A phenylalanine stood out as the only aromatic residue in the site on the target, a DUF2158 domain-containing protein. Around it lay a surface made mostly of strands, with aliphatic side chains, threonines and a pair of glutamates. The binder was a nanobody of 118 residues. All structures and binding effects described here came from prediction, and none was measured.

Target sequence: MTDTTTDTIPATTFSPGDVVMVKSGGPAMTVTAIIADLATLVWFAEEEEVFRIEELPSVALIAVDFDEDDDDAEEPEAEEPEDD

Starting nanobody: QVKLEESGGGLVQAGGSLRLSCAASGSISGIRFMGWFRQAPGKEREFVADIDTRTDEPYYADSVKGRFTIYRDNYKNTVYLQMNSLKPEDTAVYYCNAVDLPEKIIYWGQGTQVTVSS

This is the structural model for those sequences.
Amino acid sequence: MTDTTTDTIPATTFSPGDVVMVKSGGPAMTVTAIIADLATLVWFAEEEEVFRIEELPSVALIAVDFDEDDDDAEEPEAEEPEDD
Amino acid sequence: QVKLEESGGGLVQAGGSLRLSCAASGSISGIRFMGWFRQAPGKEREFVADIDTRTDEPYYADSVKGRFTIYRDNYKNTVYLQMNSLKPEDTAVYYCNAVDLPEKIIYWGQGTQVTVSS
């Protein structure tokens, strides 16, 4: 097994629509905006049954890996032609 | 509080276009972002786009970049989502939202159905 960290500075860039969580734990959250180093995050708090919002530094966030084989990513060739 | 009125949904053929509208009223001074999420049957509500009401900077999910354009009319506190090159995968209920950032509150519209057939 190998857990060697590379010498590269981690890139903590996220895009709107990404699902992330706080590195120390917590709920999965959706990024809706990134301004400078702050991400705006929206999630449904299931125990409270309400959507919540937060601002957190991007460096405190990590991408949530869904089960990639269930990520409904269909082949791109399934849609109709959309030439201009 | 804040009330959101959505319109513009409907049925359209794949490759077609629709424009959604969302008008905000009430105590809107704290609203920083207005935009859209969508929810397809059996799926979680997902981010589509929003716009910074202070700078007019738009933000898009990767799945809609290049096809959807968000913009607003400052005089009417109304946000529009122009949806082009629509695909069956875009079929969902589209929910307008408004984010009050100082209070950390998100407001939701009632949702409007968009159905892309083919």

Numbering runs sequentially along each chain, without an antibody scheme. Initially, the binder's framework residues Arg45 and Trp108 lay against that phenylalanine, target Phe51. Binder Phe37 covered target Thr32 and Val42, and binder Phe47 covered target Pro16, Gly17 and Thr32. Each variant was compared with the parent sequence, meaning the best design up to that point.

## Variant 1

The F33Y, D50Y and L101Y variant was predicted to underperform the parent sequence by a wide margin. In the parent, CDR1 Phe33 rested on target Ala33, Ile35 and Thr40, CDR2 Asp50 grazed target Thr32, and CDR3 Leu101 met target Glu55. The variant could not be placed reliably, so no single tyrosine could be blamed.

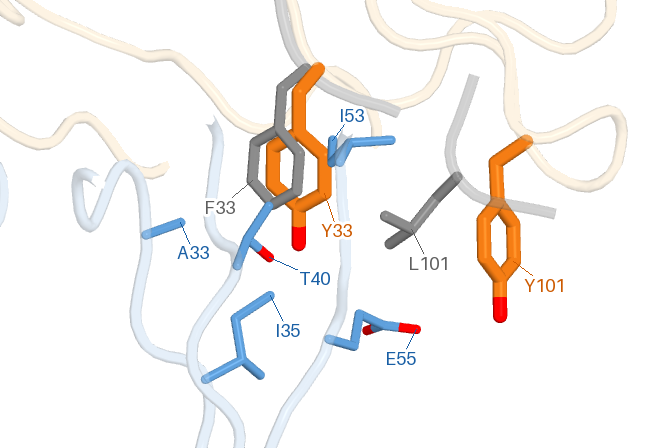
F33Y and L101Y laid onto the parent's pose near target Ala33, Ile35, Thr40 and Glu55, with old side chains gray, new ones orange and target residues blue. Dashes in these pictures mark polar contacts in a single prediction; the text counts only contacts that most of the models share.

## Variant 2

Carrying I28T, G30L and V99R, the modelled complex appeared about as stable as the parent's. CDR1 positions 28 and 30 had no lasting target contact before or after. In CDR3, Val99 had reached only target Ile53, while Arg99 added Val42 and Thr32, hydrogen bonding to the latter. Burying a charge may have offset those gains, and the parent was retained.

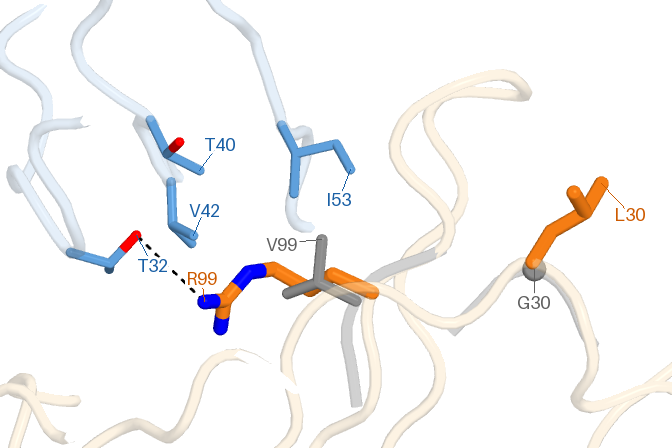
V99R and G30L, shown with target Thr32, Thr40, Val42 and Ile53.

## Variant 3

Swapping in Y59F and I105F made a stronger predicted binder, and both changes were carried forward. CDR2 Tyr59 had touched target Pro16 and Ala33, and Phe59 extended this to Ile34 and Ile35. Losing the hydroxyl plausibly let the ring settle against these nonpolar residues. CDR3 position 105 only brushed target Ile53 either way, though its contribution was not isolated.

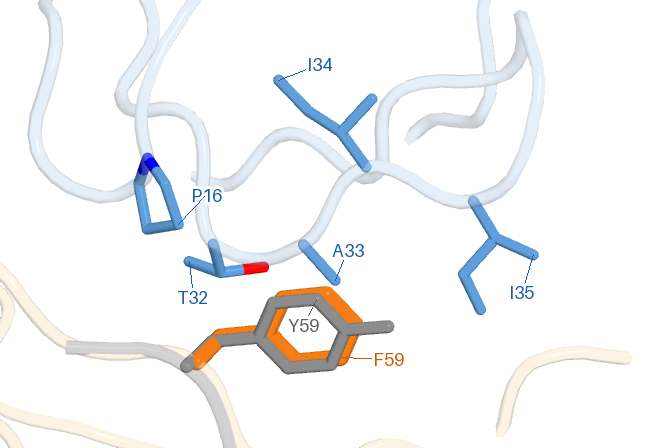
Y59F beside target Pro16, Ala33, Ile34 and Ile35.

## Variant 4

The computed binding of the F33W and F59T variant fell far below the parent's. No dependable pose emerged. Both binder phenylalanines had lain against target Ala33 and Ile35, so enlarging one while making the other small and polar may have disrupted the fit from both sides.

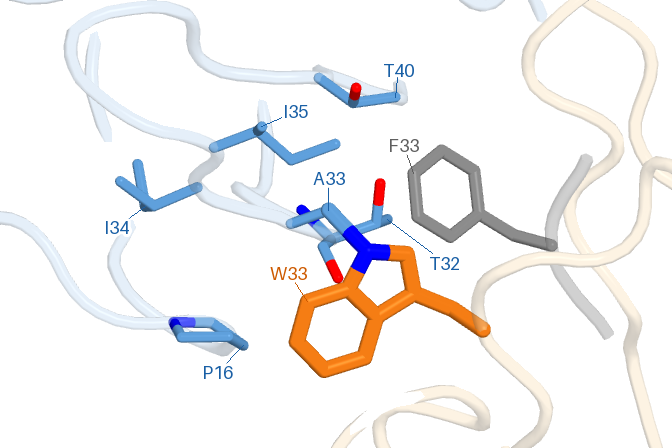
F33W with target Ala33, Ile35 and Thr40.

## Variant 5

With R32H, D50E and L101V, the complex was predicted to be much less stable than the parent's. In the parent, CDR1 Arg32 skimmed target Ile35, binder Asp50 sat against target Thr32, and binder Leu101 lightly touched target Ile53 and Glu55. The variant's placement was too uncertain for contacts to explain the loss.

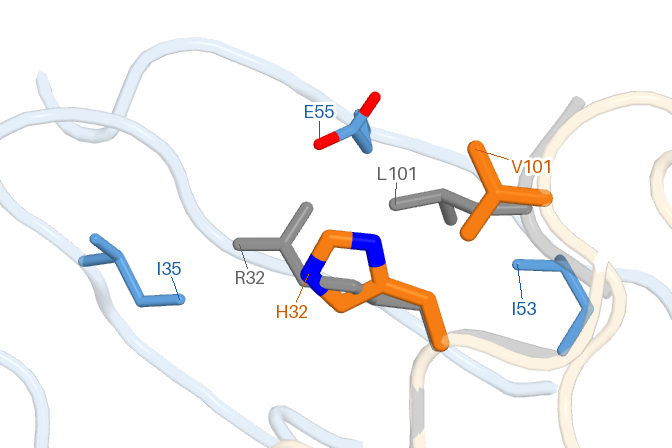
L101V and R32H laid onto the parent's pose near target Ile35, Ile53 and Glu55.

## Variant 6

Introducing D50S and V99M was expected to give a stronger binder, and this became the parent sequence. Where Asp50 had simply leaned on target Thr32, Ser50 hydrogen bonded to its backbone. Met99 kept valine's contact with target Ile53 and added Thr32 and Val42, as arginine had, but without a charge. Either change, or both, could have supplied the gain.

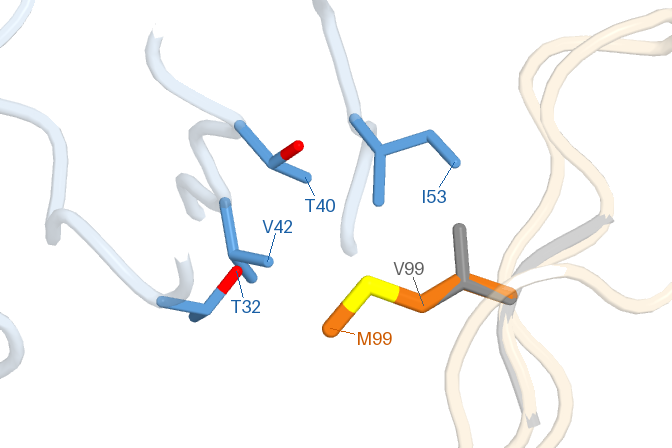
V99M among target Thr32, Thr40, Val42 and Ile53.

## Variant 7

The S50L, F59Y and L101F variant greatly underperformed the parent in predicted binding. Leu50 touched target Thr32 but lacked serine's hydrogen bond, Tyr59 let go of target Ile34 and Ile35, and binder Met99 lost target Val42. Phe101 spread beyond target Glu55 to Thr40, Ile53 and Glu54, which apparently did not compensate.

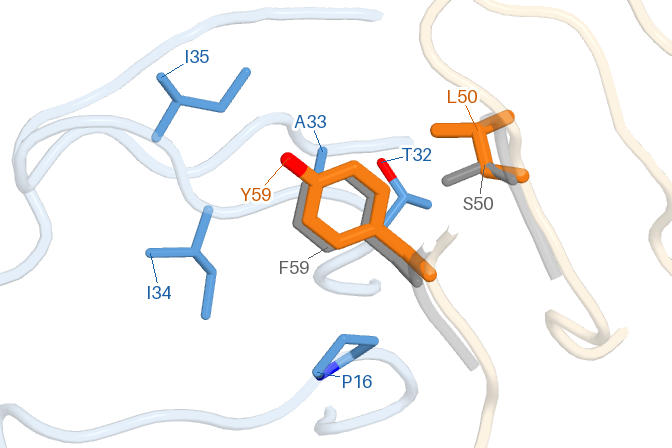
F59Y and S50L near target Pro16, Thr32, Ala33, Ile34 and Ile35.

## Variant 8

Carrying F59L and I106V, the computed complex appeared far less stable than the parent's. Leu59 held target Pro16 and Ala33 but fell short of Ile34 and Ile35. In CDR3, Ile106 had spanned target Val42, Phe51 and Ile53, whereas Val106 kept only Ile53. The smaller side chains probably left both hydrophobic patches underfilled.

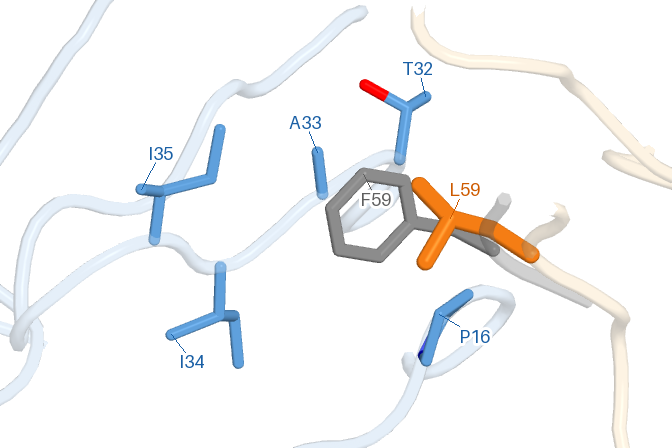
F59L with target Pro16, Ala33, Ile34 and Ile35.

## Variant 9

Swapping in L101E and I106D left a much weaker predicted binder. It had no trustworthy pose. On the parent's geometry, Glu101 would have faced the like charge of target Glu55, and Asp106 the nonpolar target Val42, Phe51 and Ile53. Repulsion and the cost of stripping water from a carboxylate were both plausible causes.

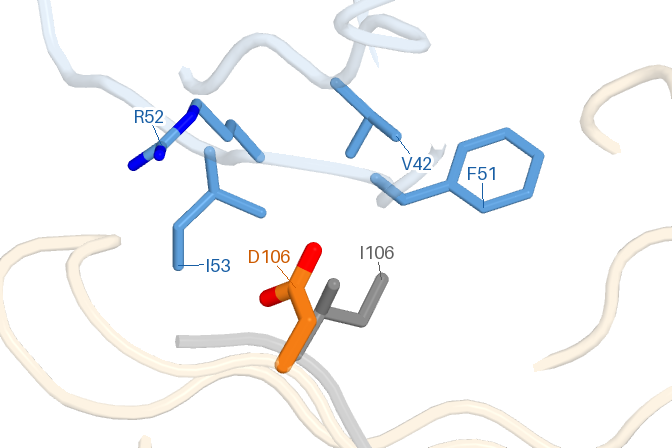
I106D laid onto the parent's pose near target Val42, Phe51 and Ile53.

## Variant 10

The F33D and F105W variant was predicted to bind less well than the parent. Asp33 only grazed target Ala33 and lost Ile35 and Thr40, although binder Met99 picked up Thr40. Trp105, like phenylalanine, remained marginal to target Ile53. Trading a nonpolar ring for a short acid seemed the likelier cause.

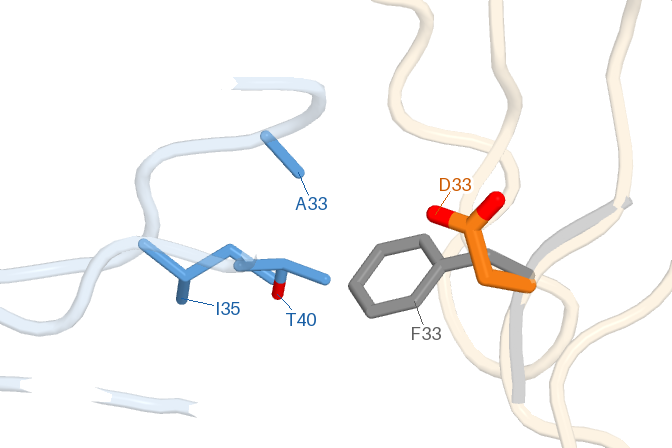
F33D beside target Ala33, Ile35 and Thr40.

## Variant 11

With F33Y and F59L, the modelled complex looked much less stable than the parent's. Tyr33 retained only target Ala33, and Leu59 only target Pro16 and Ala33, so neither covered Ile35. Binder Ser50 also lost its hydrogen bond to target Thr32, suggesting that these modest changes had shifted the neighbouring interface too.

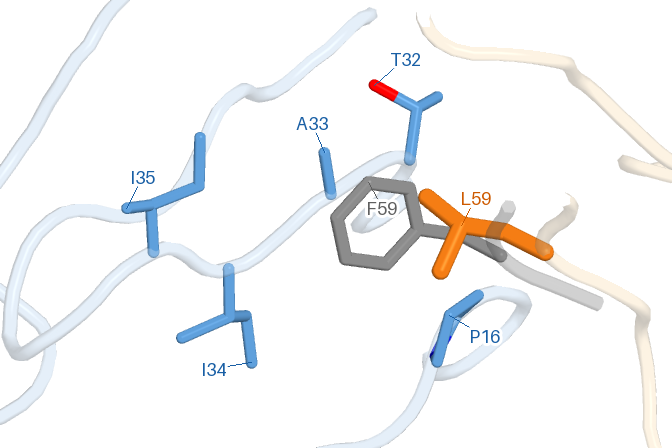
F59L near target Pro16, Thr32, Ala33, Ile34 and Ile35.

## Variant 12

Introducing F33L and L101F was expected to weaken the binder. Leu33 kept target Ala33 and Thr40 but missed Ile35. Phe101 added target Thr40 and Ile53 to its Glu55 contact, and binder Arg32 formed a salt bridge with Glu55. These additions may have been worth less than the ring at position 33.

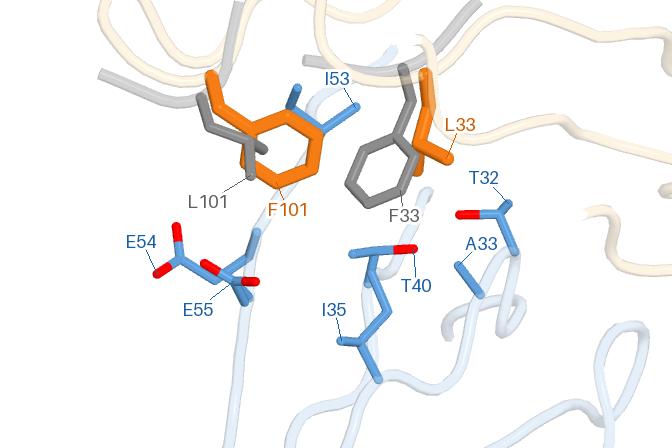
F33L and L101F with target Ala33, Ile35, Thr40, Ile53 and Glu55.

## Variant 13

The predicted binding of the F59Y and M99L variant trailed the parent's. Tyr59 again missed target Ile34 and Ile35. Leu99 reached target Ile53 but not Thr32 or Val42, much like the original valine. A branched side chain seemed unable to match methionine's reach, though the two changes were not separated.

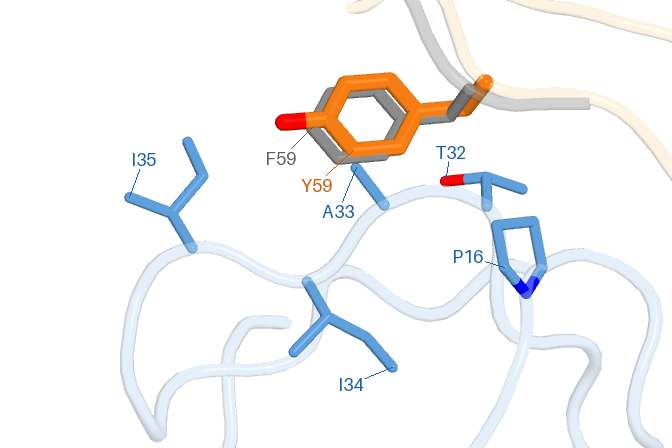
F59Y beside target Pro16, Ala33, Ile34 and Ile35.

## Variant 14

Carrying F59I and D100Y, the complex was computed to be about as stable as the parent's. Ile59 touched only target Pro16, and in CDR3, Tyr100 gave up aspartate's faint contact with target Ile53. Binder Phe33 lost target Thr40, and binder Ser50 lost its hydrogen bond. The contacts did not explain the level result, and the parent stayed.

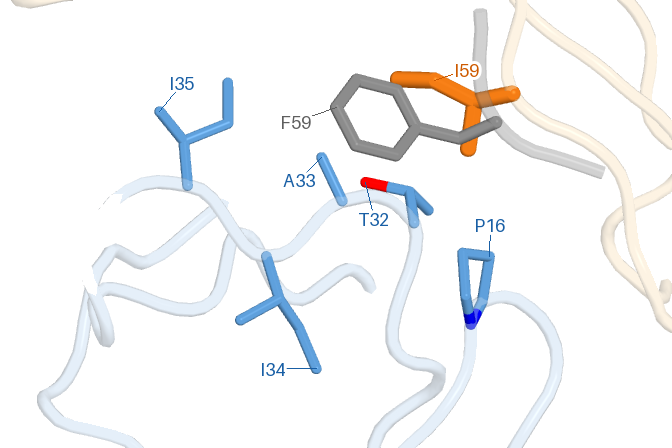
F59I with target Pro16, Ala33, Ile34 and Ile35.

## Variant 15

Swapping in D100W, L101K and F105V gave a far weaker predicted binder. Trp100 made no persistent target contact, and Val105 stayed peripheral to target Ile53. Lys101 merely skimmed target Glu55, where leucine had sat firmly, and formed no salt bridge despite its opposite charge. These small differences did not account for so large a drop.

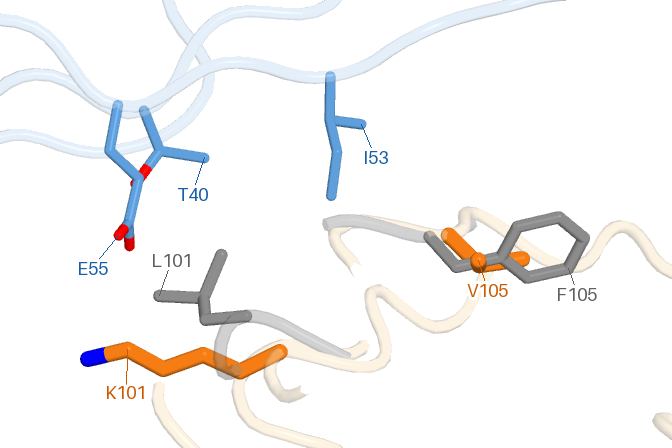
L101K and F105V near target Thr40, Ile53 and Glu55.

## Variant 16

The I28T, K104R and F105W variant outperformed the parent in predicted binding and replaced it. Thr28 stayed clear of the target, CDR3 Arg104 kept lysine's contact and salt bridge with target Glu54, and Trp105 still only brushed target Ile53. Arginine's guanidinium group may have paired better with the carboxylate, but the unchanged contacts left the gain unexplained.

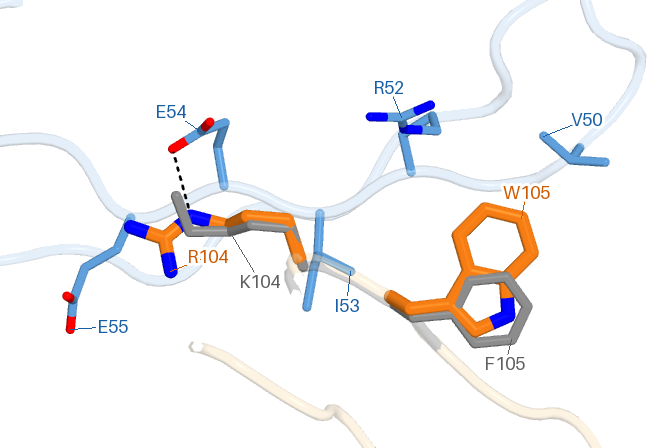
K104R and F105W with target Ile53, Glu54 and Glu55.

## Variant 17

With R32L, F33W and F59I, the predicted complex appeared far less stable than the parent's. Leu32 lost arginine's light touch on target Ile35, Trp33 lost target Thr40, and Ile59 lost target Ile34 and Ile35. Binder Ser50's hydrogen bond also disappeared. A new contact between binder Leu101 and target Ile53 apparently could not offset the looser fit.

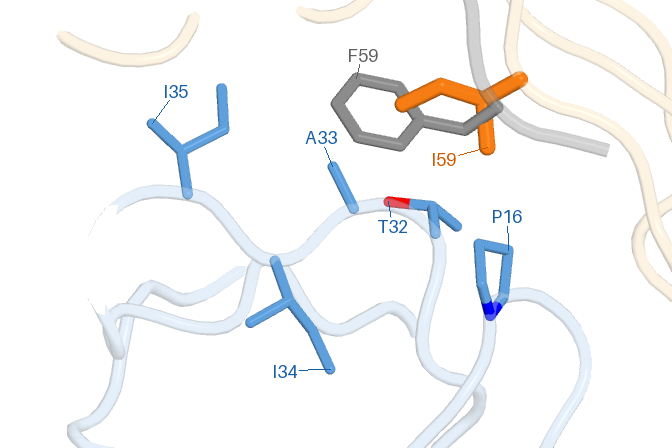
F59I near target Pro16, Thr32, Ala33, Ile34 and Ile35.

## Variant 18

Introducing F59Y and M99R was expected to leave a much weaker binder. No reliable pose was found. The changes restored the hydroxyl beside target Ile34 and Ile35 and put a charge where Met99 had covered target Thr32, Val42 and Ile53. Variant 2 had tolerated both Tyr59 and Arg99, so the drop may have reflected lost gains more than outright incompatibility.

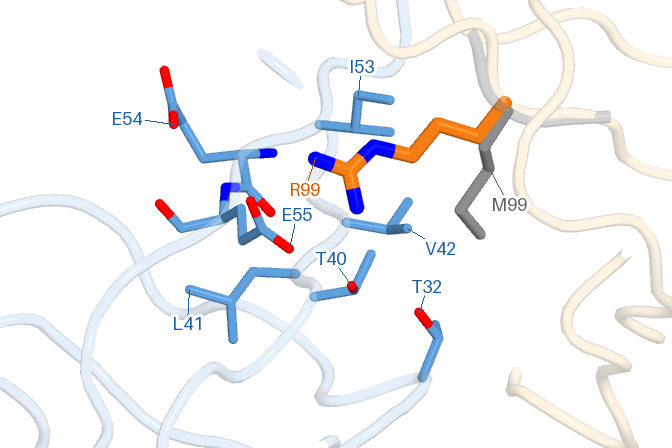
M99R laid onto the parent's pose near target Thr32, Val42 and Ile53.

## The resulting design

Variant 16 was the best overall, combining I28T, D50S, Y59F, V99M, K104R and F105W. It was predicted to bind far better than the starting nanobody, with a confidently modelled interface.

Final sequence: QVKLEESGGGLVQAGGSLRLSCAASGSTSGIRFMGWFRQAPGKEREFVASIDTRTDEPFYADSVKGRFTIYRDNYKNTVYLQMNSLKPEDTAVYYCNAMDLPERWIYWGQGTQVTVSS

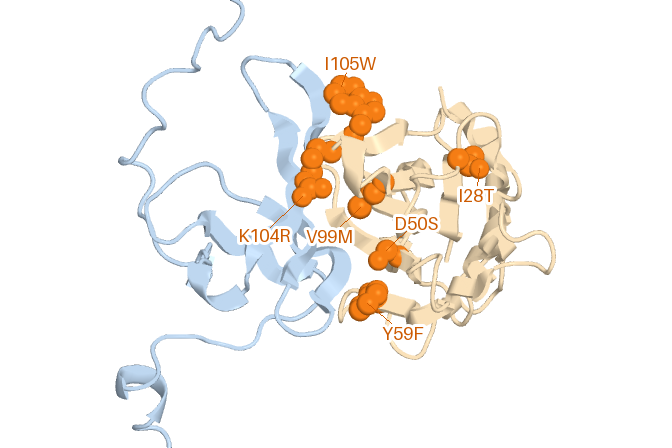
The final complex, with the target pale blue, the binder pale orange and side chains that differ from the start as orange spheres.

## What the target favored

The predictions favored close nonpolar coverage of two target patches. Around target Ala33 and Ile35, phenylalanine suited both binder positions 33 and 59. Every variant replacing Phe33 fared worse, and no alternative at 59 was seen to reach target Ile34 and Ile35, although isoleucine was tolerated once. Around target Val42, Phe51 and Ile53, the preferred side chains were a long, uncharged Met99 and a full-sized Ile106. The binder's framework residues Phe37, Arg45, Phe47 and Trp108 completed the interface and were never varied.

The favored polar contacts came from a small Ser50, bonding to the backbone of target Thr32, and a positive residue at binder position 104, paired with target Glu54. Changes to avoid included bulkier residues at 50, smaller or acidic ones at 106, and replacements of Leu101, all of which appeared only in variants with weaker predicted binding. Because changes were always made in groups, these preferences remained inferences.